A nanobody against a Neisseria AhpC/TSA family antioxidant

The starting design is a nanobody (VHH) that lies against a Neisseria AhpC/TSA family antioxidant mainly through its CDR3 loop, with further contacts from CDR2 and the framework. All structures and effects on binding described here come from computation, not from experiment.

Target sequence: MMKKLMMLLAAVCAAQVPAADLQDWKSSKPQNFRALPGQVKVVNIWATWCAPCRKEMPAMSAWYQKQDKKKVSLVGVAIDKRESIGQFLQKTPVVYPVWHYSGNDSRAFMKTLGNQFGGVPYTVVYADKCDKRQNIAGEVNAAKLDEAVKAVRMQCKLG

Starting nanobody: QVKLEESGGGSVQAGGSLRLSCAASGHTFNGIYIGWFRQVPGKEREGVARINIRTSKKWYADSVRDRFTISQDNAKNTVYLQMNSLKLEDTAIYYCTLGRRQFREKGVFTMVWGQGTQVTVSS

Predicted starting complex, target first:
């Protein structure tokens, strides 16, 4: 009886643990892409050791500052040690949320986002309940982000 | 610093063949994968083929499997993409890419990109 109940509780607890793979970098609180408020969600995968990732971050931050937050969310998901993320952001802050990928299988995580090669930087742009998305391998800038958001809005029939 | 230089692009009739080359200069010893992406203007970059530098294991997109062959010549730091039975849909800018290893985070790497070479397939 207790072993069956413990197995059920373990299964329920595993389902209740937020994708333990995503945490706010600073607070470690669990995060979920579906909780992002924007209609269109921009997810940028990066790391502090990735020079082209660092190069694009100021432009992404400035771009995000200009967005209507009801229409667009941007999150940077770092595949890195939490300490490295903190040290970097202290020197180079951004205005968008940064999450820490704390999971054990970065390759599988990136494949779920359409990143077959596993390279960074990588940006996916999508909307909930829509199977259309824009995947950007390599660096982005404001023009590429605008194009991808516009494409998703058109493809997903968002106003 | 690693630089990638593509060559071998051009125009060809459908059913024809082209061979793309990617010469890497600089130190590439920490590379994991070298391969090819392609991009039709206004569309996303699409992975085409890659080769694991150490194991020589290859991957191909379904759309090019059995028509394209990736190979490497380590003595020349060069990777080739042999493209046979070309279709109109293969028209794109082809980019050589190299993934550089980062020992801190296994399975994730920085991508280095070439400038691209145009391939145009006509009927």
């Amino acid at each position: 009886m207790m072993k069956k109940l413990m197995m059920l509780l373990a299964a329920v607890c595993a389902a209740q643990v937020p994708a333990a793979d995503l945490q706010d970098w600073k607070s470690s609180k669990p995060q979920n892409f579906r909780a992002l408020p924007g209609q269109v969600k921009v997810v940028n995968i990066w790391a502090t050791w990735c020079a082209p990732c660092r190069k694009e971050m100021p432009a992404m931050s400035a771009w995000y500052q200009k967005q209507d937050k009801k229409k667009v969310s941007l999150v940077g998901v770092a595949i890195d040690k939490r300490e490295s993320i903190g040290q970097f952001l202290q020197k180079t802050p951004v205005v968008y949320p940064v999450w820490h990928y704390s999971g054990n299988d970065s390759r599988a995580f990136m494949k779920t986002l359409g990143n077959q090669f596993g390279g960074v930087p990588y940006t996916v742009v999508y909307a909930d309940k829509c199977d259309k998305r824009q995947n950007i391998a390599g660096e982005v800038n404001a023009a590429k982000l605008d194009e991808a958001v516009k494409a998703v809005r058109m493809q997903c029939k968002l106003g | 610093q690693v630089k990638l230089e593509e060559s071998g692009g051009g125009s060809v009739q459908a059913g024809g063949s082209l061979r793309l080359s990617c010469a890497a200069s600089g130190h590439t010893f920490n590379g994991i994968y070298i391969g090819w992406f392609r991009q039709v203007p206004g569309k996303e970059r699409e992975g085409v083929a890659r080769i694991n530098i150490r194991t020589s294991k290859k991957w191909y997109a379904d759309s090019v499997r059995d028509r394209f062959t990736i190979s490497q010549d380590n003595a020349k730091n060069t990777v080739y993409l042999q493209m046979n039975s070309l279709k109109l849909e293969d028209t794109a800018i082809y980019y050589c890419t190299l993934g550089r290893r980062q020992f801190r985070e296994k399975g994730v790497f920085t991508m280095v990109w070439g400038q691209g070479t145009q391939v145009t397939v006509s009927s």

Numbering is sequential along each chain and follows no antibody scheme. In CDR3, F109 and M111 form backbone hydrogen bonds with the target loop that carries G118 and V120. Binder Q102, E105 and V108 gather around target W49, and binder T110 meets target P52. Binder F37, R50 and W59 surround target F117, while framework residues E44, R45 and W113 lie along the target stretch from Q134 to G138. Each candidate is made from, and compared with, the best design so far, called the parent.

The first candidate carries G107D, at a CDR3 glycine that only grazes target R107 and G118. Predicted affinity decreases sharply, and the binder has no reliable placement. The loop may need the small size or backbone freedom of glycine.

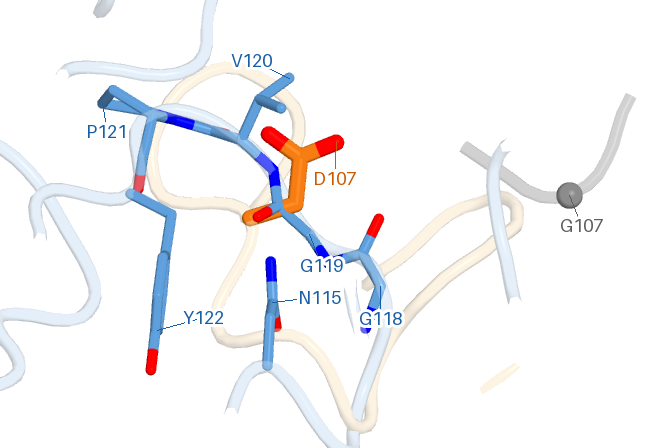
G107D, overlaid on the parent's pose, with the old residue in gray, the new side chain in orange and target N115 and G118 to Y122 in blue. Each close-up shows one of several predicted models, with close polar atoms joined by dashes; some don't hold up in repeat predictions, and the text doesn't count them.

V108L lengthens a CDR3 side chain that rests against target W49, I79 and V120. The modelled interface deteriorates badly, leaving no trustworthy pose. Leucine is also hydrophobic, so the likely problem is its shape or extra bulk.

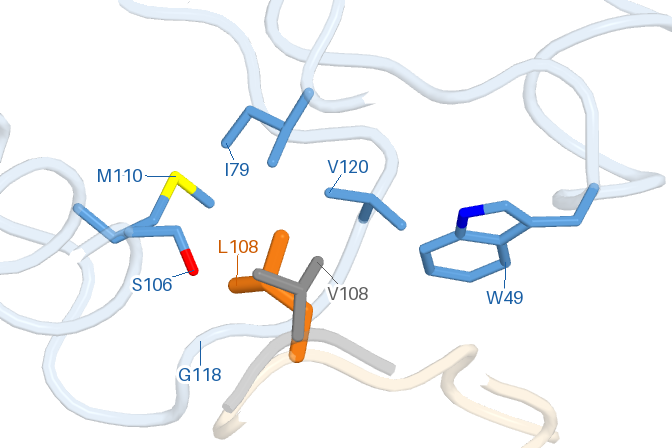
V108L among target W49, I79, M110 and V120.

T97S/G107A changes two CDR3 residues with only faint contacts, T97 with target F117 and G107 with target R107 and G118. There is a large decrease in predicted affinity, and the binding mode becomes uncertain. The two effects cannot be separated, although G107D makes the loss of glycine a plausible cause.

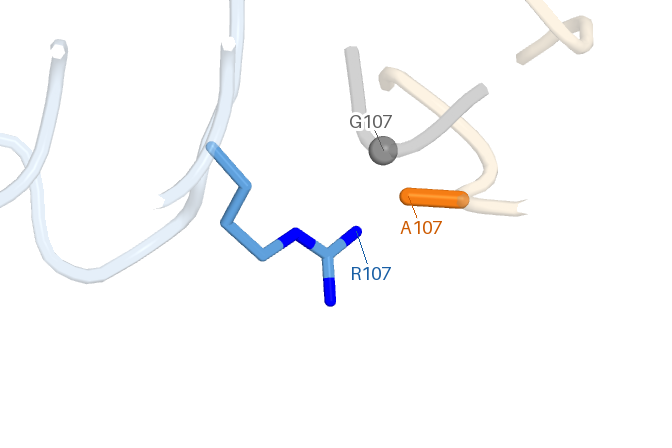
G107A beside target R107.

In F109Q, a polar amide replaces a CDR3 ring that lies on target F117, G118 and G119. The modelled interface deteriorates severely, and no dependable complex emerges. Glutamine could in principle keep the backbone hydrogen bonds to target G118 and V120, which suggests that the ring itself matters.

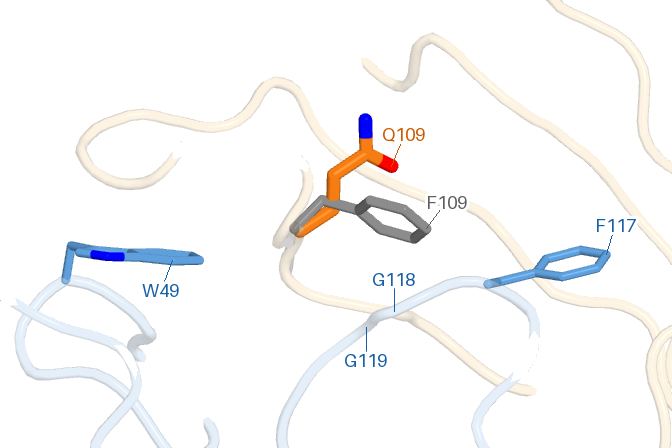
F109Q with target W49, F117, G118 and G119.

F109W puts a larger aromatic in place of the same phenylalanine, over target F117 to G119. Predicted affinity is about unchanged, and the parent is kept. Tryptophan still contacts target F117 and G118 and preserves the backbone bonds, so the site appears to accept either ring without rewarding the added area.

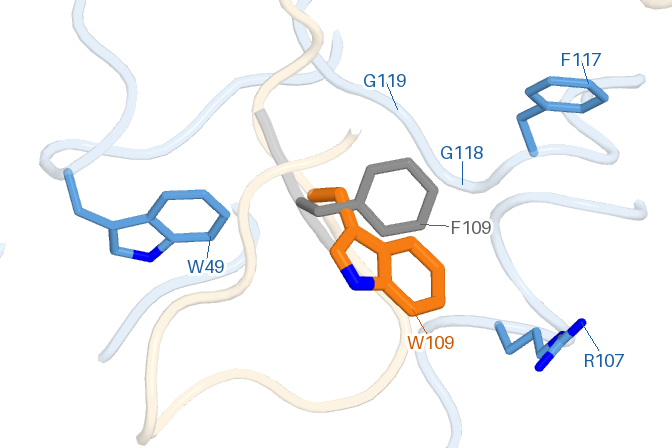
F109W with target W49, R107 and F117 to G119.

V108F introduces a ring where valine meets target W49, I79 and V120. Predicted affinity decreases steeply, and the binder cannot be placed with confidence. Taken with V108L, this points to a snug site with little room beyond valine.

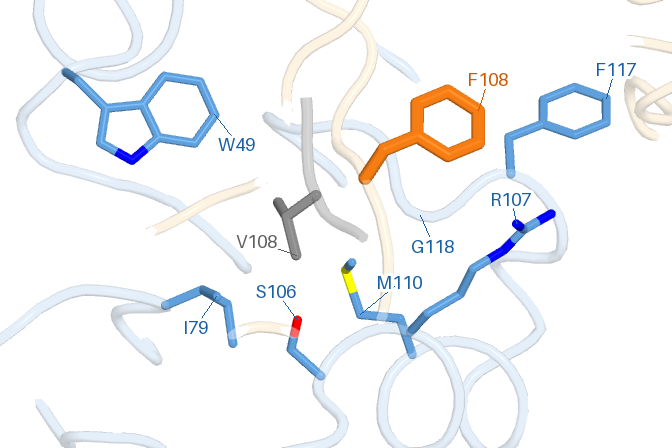
V108F among target W49, I79, M110 and F117.

With F109S, a small hydroxyl side chain replaces the phenylalanine covering target F117 to G119. The result is a far poorer modelled interface with no settled pose. Both polar replacements fare badly while tryptophan is tolerated, probably because a flat ring lies well on the exposed backbone of the target's glycines.

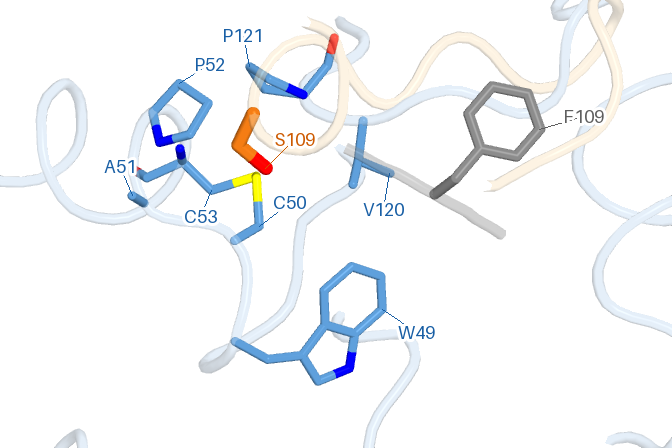
F109S, overlaid on the parent's pose, with target W49 to C53, V120 and P121.

R50L alters a CDR2 arginine that leans on target F117 and hydrogen-bonds to the backbone of target Q116, close to the like charge of target R107. Predicted affinity decreases greatly, and the placement is unreliable. Any relief from repulsion seems to be outweighed by losing the arginine's reach and hydrogen bond.

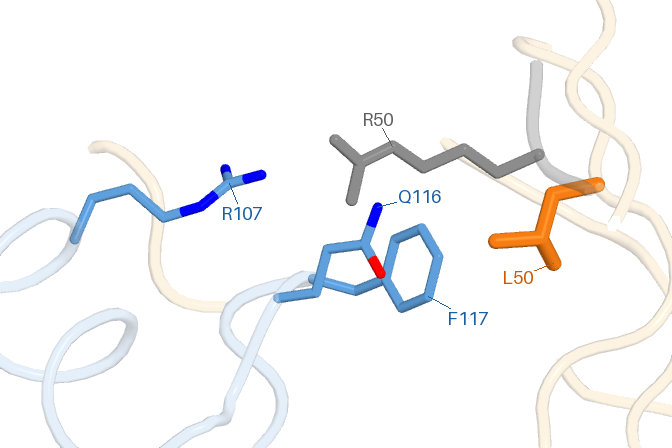
R50L near target R107, Q116 and F117.

E105L removes a CDR3 carboxylate close to the negatively charged target D80, at a residue that also touches target W49 and I79. The modelled interface deteriorates markedly, with no credible pose to inspect. Simply exchanging the charge for an aliphatic side chain apparently does not suit this spot.

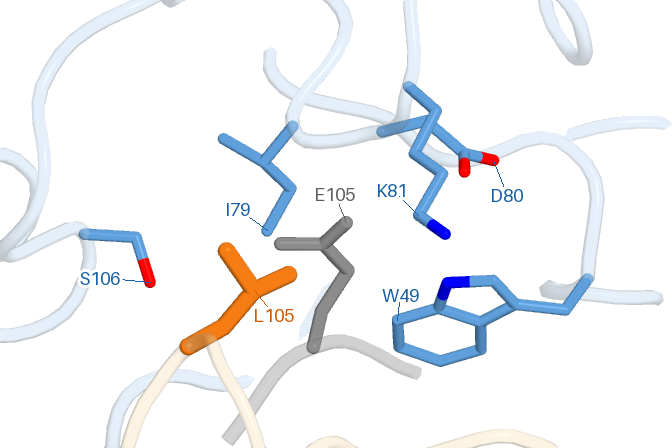
E105L with target W49, I79, D80, K81 and S106.

Q102D places a shorter, acidic side chain where a CDR3 glutamine rests on target W49. Predicted affinity increases, and this candidate becomes the parent. Aspartate rests on the same tryptophan, so that contact does not explain the gain.

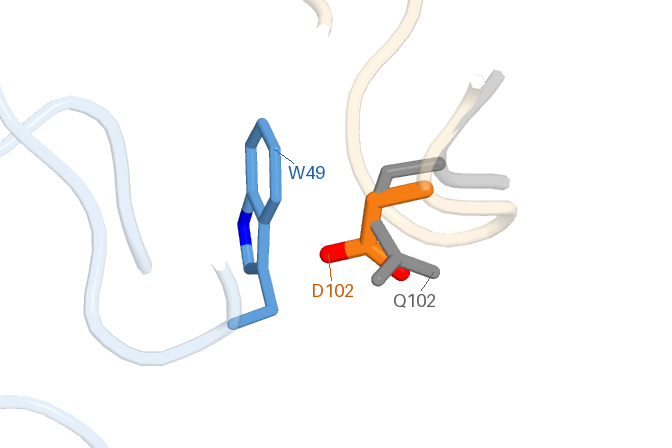
Q102D beside target W49.

T110I/M111Q alters adjacent CDR3 residues: T110 sits against target P52, and M111 covers target G119 while its backbone bonds to target V120. Against the Q102D parent, the modelled interface deteriorates heavily, and the pose is in doubt. Crowding by isoleucine or loss of methionine's packing could be responsible, but this pair cannot distinguish them.

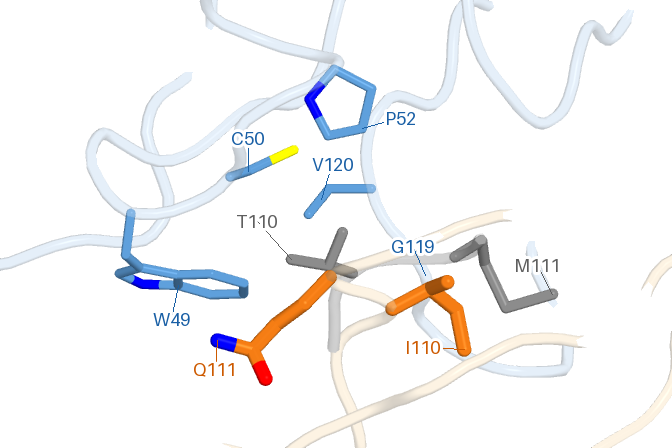
T110I/M111Q with target W49, C50, P52, G119 and V120.

R104S/E105Y replaces two charged CDR3 residues. In the parent, R104 lies against target W49, while E105 touches target W49 and I79 and hydrogen-bonds to target S106. The modelled interface improves, and both mutations are carried forward with Q102D. Y105 spreads across target W49, I79, D80 and K81, and binder V108 gains contact with target M110. Binder S104 only brushes W49, and D102 no longer packs there. Tyrosine may suit this partly hydrophobic, partly charged patch better than leucine because it combines a broad ring with a polar tip, but neither mutation is tested alone, so the credit belongs to the pair.

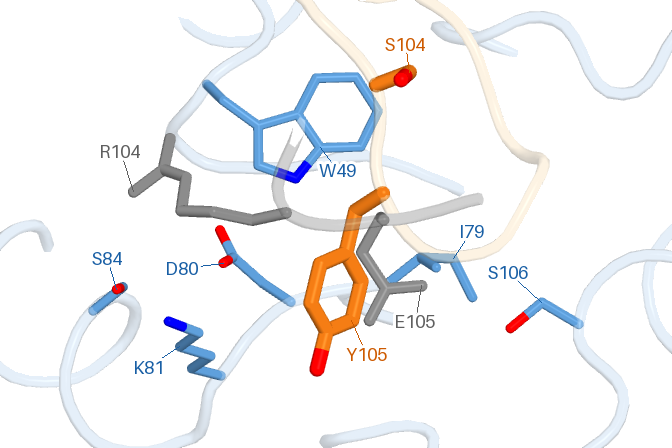
R104S/E105Y with target W49, I79, D80, K81, S84 and S106.

M111Q, now on its own, changes the methionine that covers target G119 and pairs its backbone with target V120. Predicted affinity decreases sharply relative to the new parent. The binder shifts to a different pose, in which Q111 has no stable contact with the target. Methionine's nonpolar side chain may help hold this stretch of CDR3 in place.

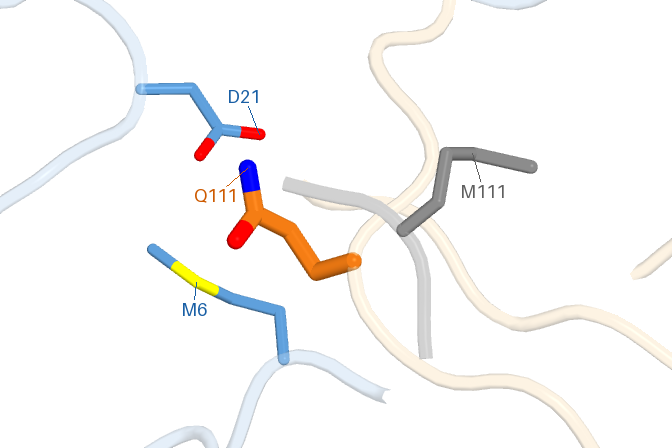
M111Q, with the parent overlaid on the candidate's pose and target M6 and D21 drawn.

G99L/M111Q combines that replacement of the methionine over target G119 with a leucine at a CDR3 glycine that has no stable target contact. Predicted affinity stays roughly level, so the parent remains. Here Q111 keeps the contact with target G119 and the backbone bond to V120, and L99 lightly touches target F117 and G119. Nearby contacts rearrange, with binder Y33 taking over from F37 against target F117. Leucine offsets the cost of M111Q, perhaps by restoring nonpolar bulk that the methionine supplied.

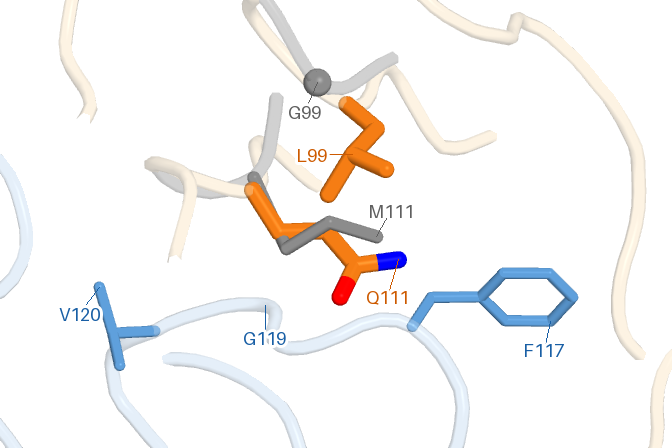
G99L/M111Q with target F117, G119 and V120.

K57E reverses the charge of a CDR2 residue that makes no lasting contact with the target. The modelled interface is about as good as before, and the mutation is not retained. Binder M111 picks up a contact with target F117, but E57 stays out of the interface, which probably explains why its charge matters little.

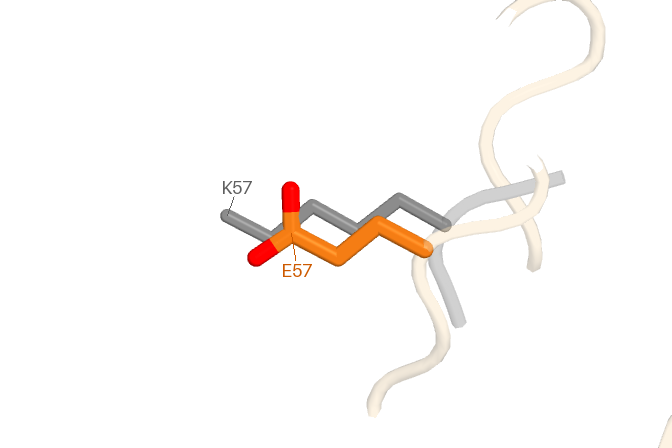
K57E, with no target residue near enough to be drawn.

G99L alone adds a side chain at the glycine that lacks a stable target contact, this time leaving binder M111 in place. The modelled interface deteriorates drastically, and no convincing pose is found. G99L and M111Q are thus each harmful alone but about neutral together. One reading is that leucine and methionine compete for a space that one of them needs to fill.

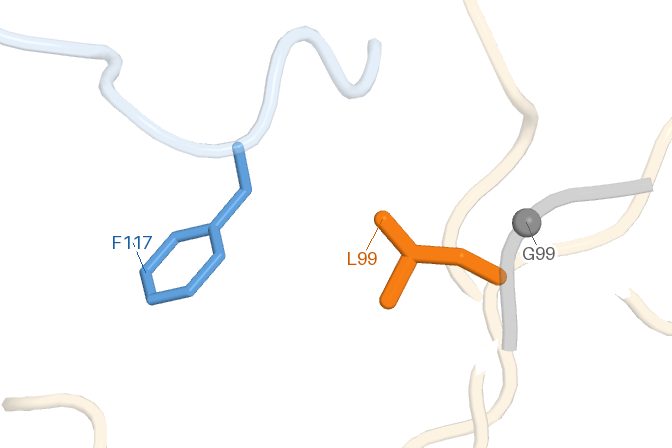
G99L beside target F117.

T110S removes a methyl group from the threonine that, in this parent, presses against target C50 and P52. A large decrease in predicted affinity follows. Serine makes only glancing contact with target W49, C50, P52 and V120, and binder W59 loses its contact with target Q116. Since the hydroxyl remains, the methyl group probably provides the close fit.

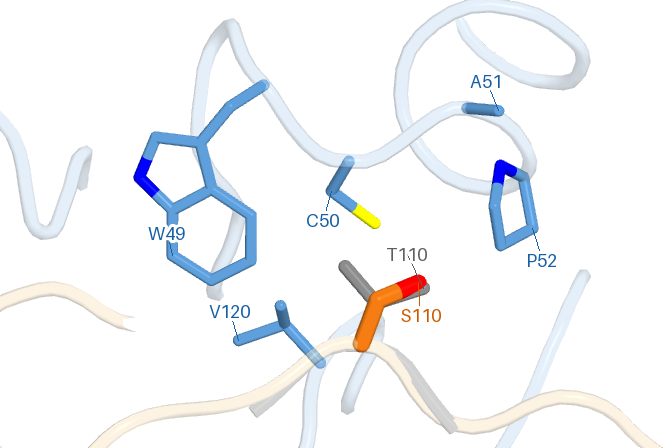
T110S with target W49, C50, A51, P52 and V120.

The best design overall is Q102D/R104S/E105Y. Its predicted affinity is far higher than that of the starting nanobody, and its interface is modelled with confidence.

Final nanobody: QVKLEESGGGSVQAGGSLRLSCAASGHTFNGIYIGWFRQVPGKEREGVARINIRTSKKWYADSVRDRFTISQDNAKNTVYLQMNSLKLEDTAIYYCTLGRRDFSYKGVFTMVWGQGTQVTVSS

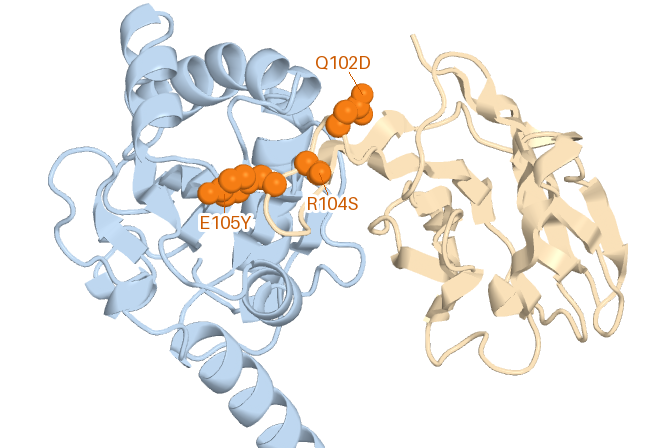
The whole final complex, with the target in pale blue, the binder in pale orange and the side chains of Q102D/R104S/E105Y as orange spheres.

Against this target, the predictions favor a CDR3 that pairs its backbone with target G118 and V120 and fits closely around target W49. Binder positions 108 to 111 carry that core. They call for a compact valine at 108, an aromatic ring at 109 (phenylalanine or tryptophan), threonine at 110 against target C50 and P52, and methionine at 111, where glutamine is tolerated only alongside leucine at 99. Glycine at binder 107 and arginine at binder 50 are also best kept. Binder F37, E44, R45, W59 and W113 complete the interface, though their preferences are untested.

The predicted gains lie in the earlier part of CDR3, near target W49: aspartate at binder 102, and serine at 104 together with a tyrosine at 105 that reaches target I79 to K81. The changes to avoid in the binder are larger side chains at 108, glutamine or serine at 109, trimming 110 to serine, leucine at 50 or 105, and either G99L or M111Q without the other.